# Reshaping a nanobody against a Striga protein

The starting design was a nanobody directed at a 3-N-acetylglucosaminyltransferase family protein from Striga, or possibly one domain of it. All structures and binding effects described here come from prediction, not measurement.

Target sequence: MARGKITLLPLSTLIILLLTSHTQGDERACAPTITQRLTGYAIMGNPQWEVTIWMGCHCDIYNLVVSCAFFGSTDPKTNPGIIQKYVENLCLINQGYPLYGYMAYKFTYAWHRVEMTPDLFELNCTNY

Starting nanobody: EVQLVESGGGLVQAGGSLRLSCVASGITDKYLLIAWYRQPPGNERDWVATILNTGSKYADSVKGRFTVSRDNAKNTLYLQMNSLEPEDTATYYCWDVKNNIWGQGTLVTVSS

The two are predicted to dock like this:
Amino acid sequence: MARGKITLLPLSTLIILLLTSHTQGDERACAPTITQRLTGYAIMGNPQWEVTIWMGCHCDIYNLVVSCAFFGSTDPKTNPGIIQKYVENLCLINQGYPLYGYMAYKFTYAWHRVEMTPDLFELNCTNY
Amino acid sequence: EVQLVESGGGLVQAGGSLRLSCVASGITDKYLLIAWYRQPPGNERDWVATILNTGSKYADSVKGRFTVSRDNAKNTLYLQMNSLEPEDTATYYCWDVKNNIWGQGTLVTVSS
């Protein structure tokens, strides 16, 4: 099965590889992962969490919406442009602007741990 | 400048159906995030539904009865409302979440 290097192949070989449809699977396989760790600090009595959002593919994520039931933060560095609640249980990440593939995005909040899972999002995988 | 126009509201008997449309114009951001909200008379606006390419989410009060869909070529969002009940009476709005822009709303009245 060919996940071949397009840049080194003649055009006819490239056409055959594209006809095998392997590029379609990359868009479906790409999803962000979200992990959290305690930083060891507390702010106004709430533990501080560092959130890492990572995506290991050549796709950008737009309009990332995560579950975030009862999200709040006493950390003044929690940036509303990075995470904002728009309904009680859903938060918009990065104001909907892209998170680029192969980049880790990090922010902190200070609260009880808020379970965050990627819920709705859009992918743009056109540049690989 | 983004502009949102809702349509399709009206008077309907309980148990009936309506389909609302929300047309977005004047823009520019390829990846619009537009959600449906409603404001019952005398109450605050409540979220109803959101849709993106990976799926849709609904408020508990409308799950199983309402379906959101979209046509990206026309920049239009739809809300199919089935099994309507009198408590669904409200003005229904689209909201452009990124730009904090609301449409003018379309009134839905469900009579018993």

Numbering runs sequentially along each chain, without an antibody numbering scheme.

The nanobody sat mostly on the target's strands. Its CDR2 lay along target residues Asp119 to Glu122, with Leu52 packed against that stretch and Lys57 forming a salt bridge to Asp119. In CDR1, Tyr31 met the target's Tyr62, and Leu33 met Leu92. CDR3 reached the target's Tyr86 and Asn63, while framework Arg70 paired with Glu122.

Each trial mutated the baseline, the best nanobody so far, and was compared with it.

## Trial 1: T54I and K57E

T54I and K57E, both in CDR2, were expected to hurt badly, and no reliable pose emerged. Thr54 had hydrogen-bonded to the backbone of target Phe121, and isoleucine lacks its hydroxyl. Glu57 would put a negative charge beside target Asp119, plausibly turning attraction into repulsion.

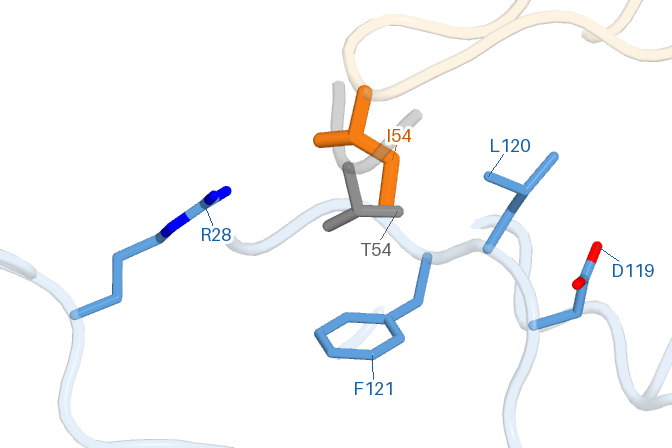
T54I near target Asp119, Leu120 and Phe121, with the old side chain gray, the new one orange and target residues blue. Throughout, dashed lines are the polar contacts of just the one model drawn; some don't hold up in repeat predictions, and the text doesn't count them.

## Trial 2: N53H and S56L

The predicted effect of N53H with S56L in CDR2 was strongly negative. Asn53 had hydrogen-bonded to target Glu122, while Ser56 only grazed Leu120. The larger replacements may have fitted poorly, but the complex was too uncertain to tell.

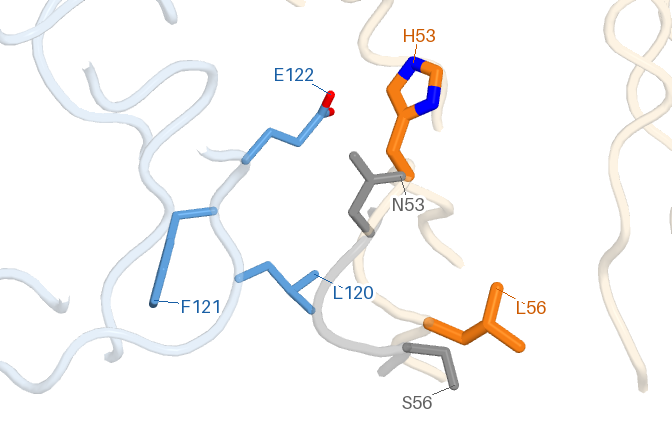
N53H and S56L beside target Leu120, Phe121 and Glu122.

## Trial 3: L33F and L52M

L33F in CDR1 and L52M in CDR2 were predicted to be highly beneficial. Where Leu33 had packed against target Leu92, Phe33 also reached Asn63, Val65 and Tyr86, suggesting that its ring filled a largely hydrophobic space. Met52 kept leucine's partners, Asn63 and Leu120 to Glu122, and its flexible chain may have fitted them better.

Elsewhere, binder Lys30 gained packing against target Tyr62, while Tyr37 and Trp95 loosened their hold on Tyr86. Both mutations entered the baseline.

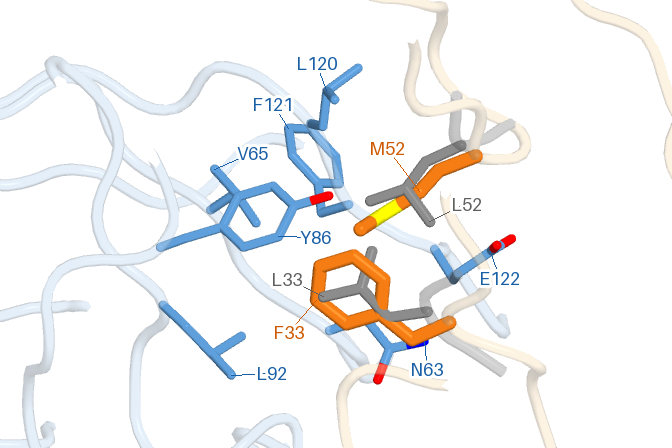
L33F and L52M among target Asn63, Val65, Tyr86, Leu92 and Leu120 to Glu122.

## Trial 4: L32S and F33Y

Combining L32S and F33Y in CDR1 was expected to hurt severely, leaving no credible pose. Leu32 had bonded to target Asn63 through its backbone, which serine could also do, though a smaller side chain might support the loop less well. Tyr33 may have forced a hydroxyl into the greasy patch around target Val65 and Leu92.

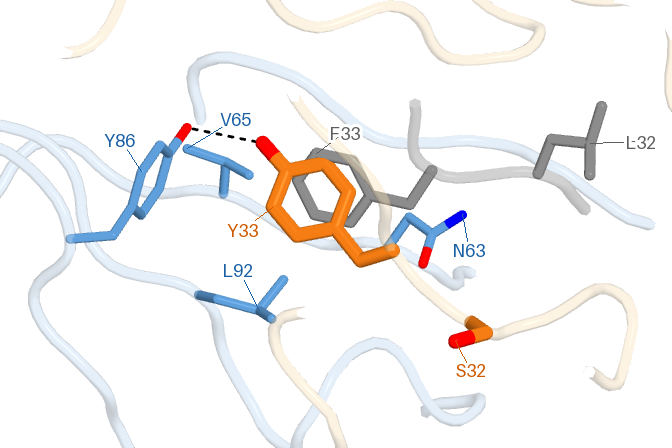
L32S and F33Y near target Asn63, Val65, Tyr86 and Leu92.

## Trial 5: K30F and M52L

K30F in CDR1 and M52L in CDR2 were predicted to be strongly deleterious. The pose shifted, and Phe30 packed against target Thr13 and Leu17 instead of lysine's partners, Tyr62 and Asn124. Leu52 touched the same residues as methionine, but neighboring Asn53 lost its backbone hydrogen bond to target Glu122.

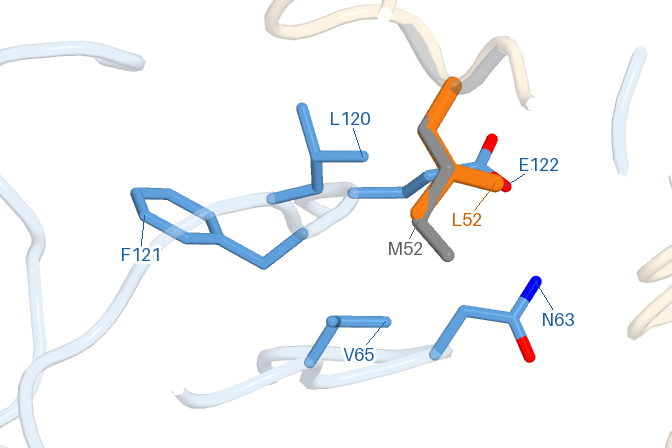
M52L near target Asn63 and Leu120 to Glu122, with the old binder laid onto the new pose.

## Trial 6: F33M and M52L

F33M with M52L also had a large negative predicted effect. Met33 retained target Val65, Tyr86 and Leu92 but lost Asn63, perhaps because a thin chain covers less than a ring. Leu52 again kept the same partners, while binder Thr50 lost its packing against target Leu120.

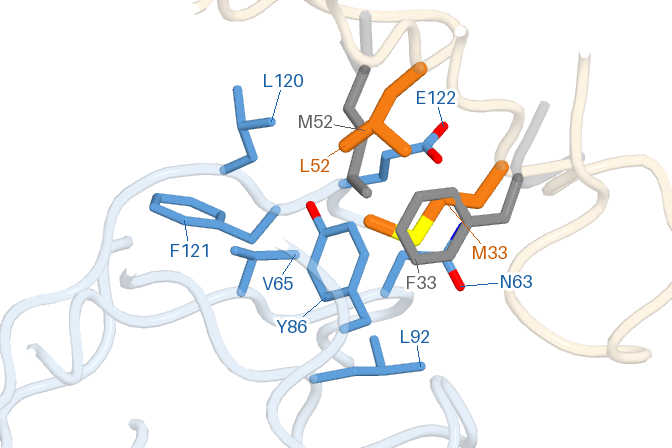
F33M and M52L among target Asn63, Val65, Tyr86, Leu92 and Leu120 to Glu122.

## Trial 7: N53K and T54M

The CDR2 pair N53K and T54M was expected to help. Lys53 traded asparagine's side-chain hydrogen bonds for a salt bridge with target Glu27, keeping the backbone bond to Glu122. Met54 gave up threonine's hydroxyl bond but preserved backbone pairing with target Phe121 and packing against Phe121 and Leu123, nonpolar neighbors that should suit it. Both were carried forward.

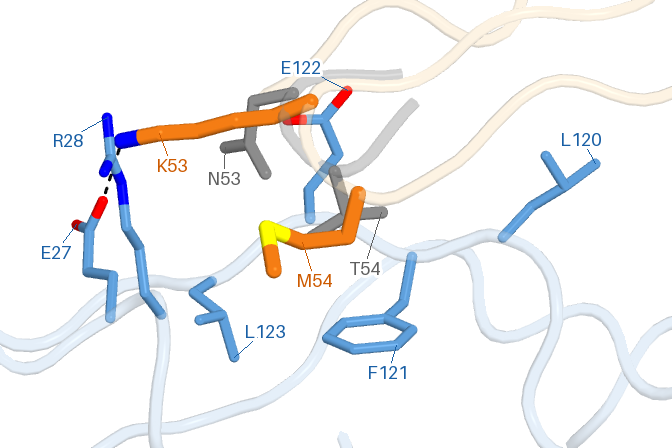
N53K and T54M with target Glu27, Phe121, Glu122 and Leu123.

## Trial 8: K30V and T50W

K30V in CDR1 and T50W in CDR2 were predicted to be very deleterious, and the nanobody could not be placed reliably. Lys30 had rested against target Tyr62 and Asn124. Thr50 had hydrogen-bonded to target Tyr86 and packed against Leu120, a spot where tryptophan was probably too bulky.

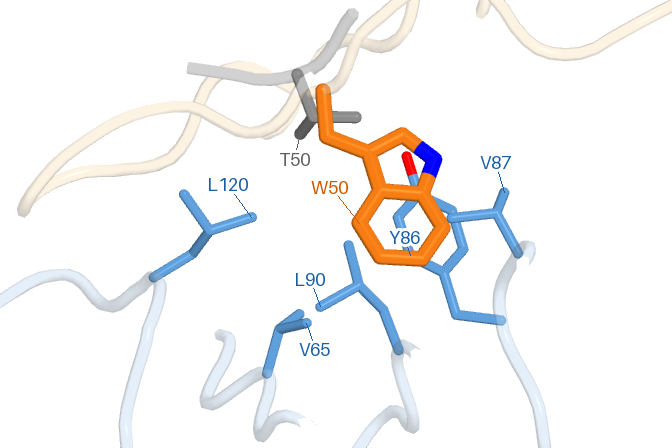
T50W near target Tyr86 and Leu120, with the variant laid onto the earlier pose.

## Trial 9: V97A and K98V

In CDR3, V97A and K98V were expected to hurt considerably. Alanine would shorten the side chain that had packed against target Tyr86, and valine could not reproduce Lys98's hydrogen bond to Asn63. With no dependable pose, the cause remained unclear.

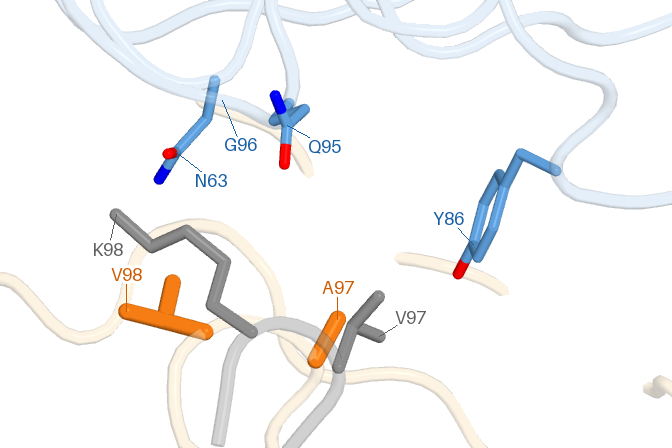
V97A and K98V near target Asn63 and Tyr86, with the variant laid onto the earlier pose.

## Trial 10: Y31R and L32F

For Y31R and L32F in CDR1, the predicted effect was negative. Arg31 still packed against target Tyr62 and made a backbone bond to Asn63, but lost tyrosine's contacts with Glu122, Leu123 and Asn124. Phe32 merely brushed Asn63, to which Leu32's backbone had bonded. Tyrosine's ring and hydroxyl seemed better at bridging the two target segments.

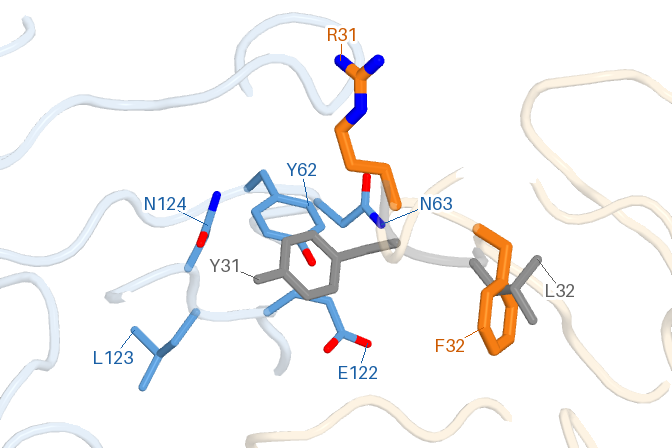
Y31R and L32F beside target Tyr62, Asn63 and Glu122 to Asn124.

## Trial 11: F33A and K98F

F33A in CDR1 and K98F in CDR3 were predicted to be strongly deleterious, with no trustworthy pose. Alanine would leave the space by target Val65, Tyr86 and Leu92 largely empty, and Phe98 could not make lysine's hydrogen bond to Asn63.

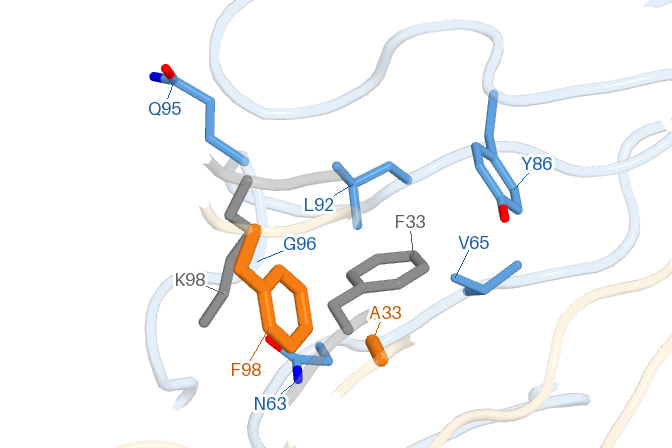
F33A and K98F near target Asn63, Val65, Tyr86 and Leu92, with the variant laid onto the earlier pose.

## Trial 12: K53Q and S56R

K53Q and S56R in CDR2 had a positive predicted effect. Gln53 gave up the salt bridge to target Glu27, but packed against Glu122 and Leu123 and hydrogen-bonded to the Leu123 backbone. A close fit to this strand may have mattered more than the charge pair. Arg56, like serine, only skimmed target Leu120, so its contribution was unclear. Both joined the baseline.

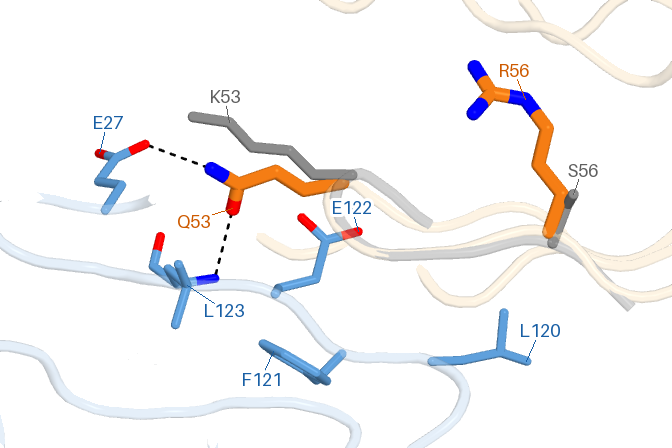
K53Q and S56R with target Glu27 and Leu120 to Leu123.

## Trial 13: Y31N and G55I

Y31N in CDR1 together with G55I in CDR2 was expected to hurt substantially. The pose shifted, and Asn31 lost tyrosine's contacts around target Tyr62 and Asn124, only grazing Tyr97. Gly55 had lain lightly against target Asp119 and Leu120, whereas Ile55 met Glu122. Binder Thr50 also lost its hydrogen bond to target Tyr86.

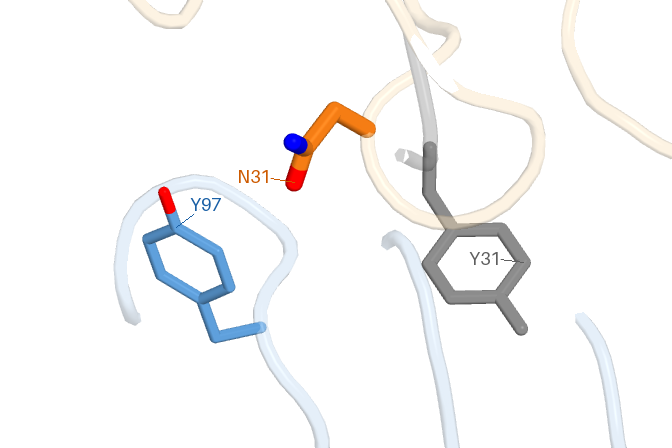
Y31N near target Tyr97, with the old binder laid onto the new pose.

## Trial 14: Y31F and G55F

Y31F and G55F were likewise predicted to be highly deleterious. Phe31 kept only target Tyr62, Phe55 packed against Glu122, and Thr50 again let go of Tyr86 as the pose moved. Similar shifts with different residues at position 31 suggested that bulk at position 55 displaced CDR2, although losing tyrosine's hydroxyl could also have mattered.

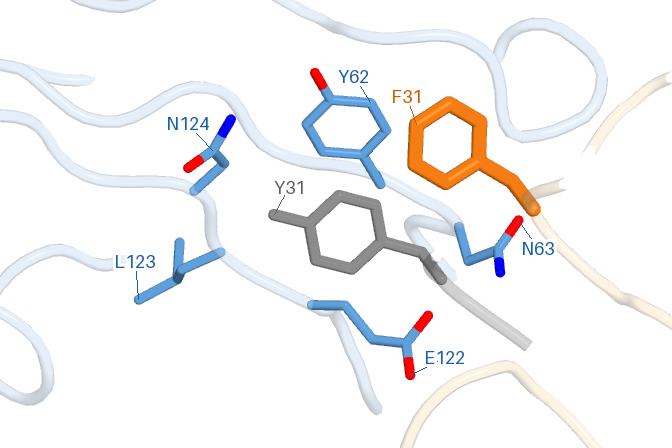
Y31F beside target Tyr62, Asn63 and Glu122 to Asn124.

## Trial 15: R56P and W95L

The predicted effect of R56P in CDR2 and W95L in CDR3 was sharply negative, and no convincing pose remained. Arg56 and Trp95 had only brushed target Leu120 and Tyr86, respectively, so contacts explained little. Proline may have distorted the loop, or tryptophan may have supported the fold.

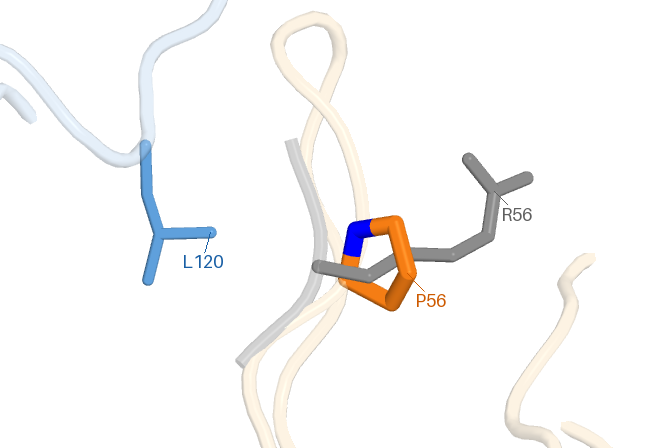
R56P near target Leu120, with the variant laid onto the earlier pose.

## Trial 16: L32F and K98L

L32F in CDR1 and K98L in CDR3 were predicted to be roughly neutral and were not kept. Phe32, like leucine, lightly touched target Asn63 and Glu122. Leu98 exchanged the hydrogen bond to Asn63 for glancing contacts, suggesting that this bond was dispensable. The tolerance of Phe32 also pointed to Y31R as the likelier problem in trial 10.

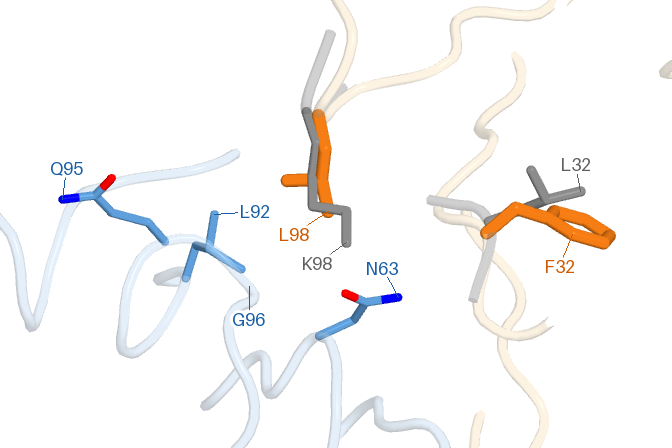
L32F and K98L near target Asn63, Leu92, Gln95 and Gly96.

## Trial 17: M52L and Q53N

Restoring two original CDR2 residues through M52L and Q53N was expected to hurt greatly. The shorter Asn53 hydrogen-bonded to target Glu122 but lost glutamine's hold on Leu123. Leu52 once more touched the same residues as methionine. Every return to leucine had fared poorly, hinting at a difference in shape complementarity, though it was never tested alone.

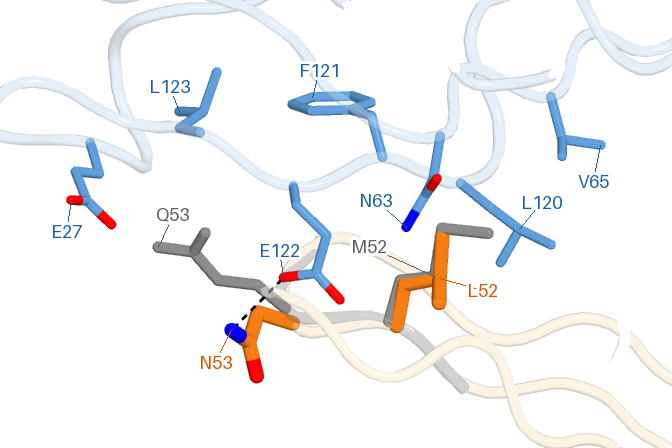
M52L and Q53N with target Asn63 and Leu120 to Leu123.

## Trial 18: G55S and K57L

G55S and K57L in CDR2 had a strongly negative predicted effect and gave no reliable pose. Leucine could not replace Lys57's salt bridge to target Asp119, and even serine may have disturbed a turn suited to glycine.

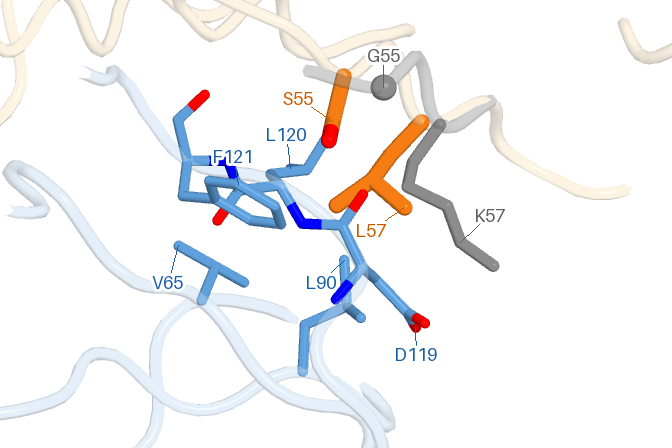
G55S and K57L near target Asp119 and Leu120, with the variant laid onto the earlier pose.

## The final design

The best design came from trial 12 and carried L33F, L52M, N53Q, T54M and S56R. It was predicted to bind far better than the start, with a confidently modelled interface.

Final nanobody: EVQLVESGGGLVQAGGSLRLSCVASGITDKYLFIAWYRQPPGNERDWVATIMQMGRKYADSVKGRFTVSRDNAKNTLYLQMNSLEPEDTATYYCWDVKNNIWGQGTLVTVSS

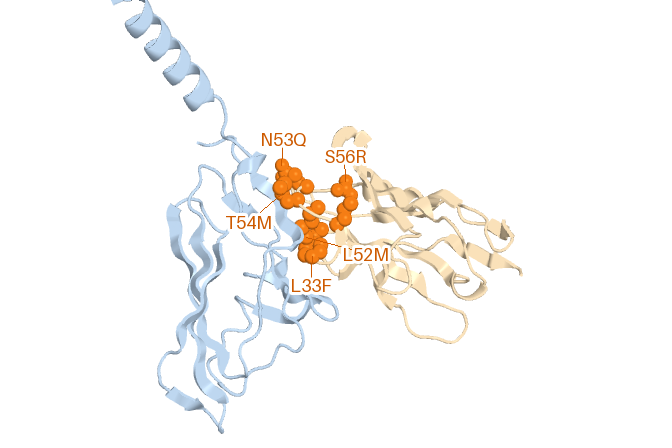
The final complex, with the target pale blue, the binder pale orange and side chains that differ from the start as orange spheres.

## What this target wants

The predictions favor a CDR2 that closely follows target residues Asp119 to Leu123: flexible, nonpolar methionines at binder positions 52 and 54, a glutamine at 53 that reaches the Leu123 backbone, and a positive Lys57 opposite Asp119. In CDR1, they favor Phe33 against target Val65, Tyr86 and Leu92, and Tyr31 bridging Tyr62 and Asn124. Small, polar Thr50 and nonpolar Val97 hold target Tyr86, while framework Trp47 covers Val87 and Leu90 and Arg70 pairs with Glu122.

Because mutations came in pairs, individual preferences remain inferences. Binder positions 32 and 98 showed some tolerance. The predictions argue against bulk at 50, replacing Gly55, a smaller or more polar residue at 33, leucine at 52, and removing the positive charge at 57.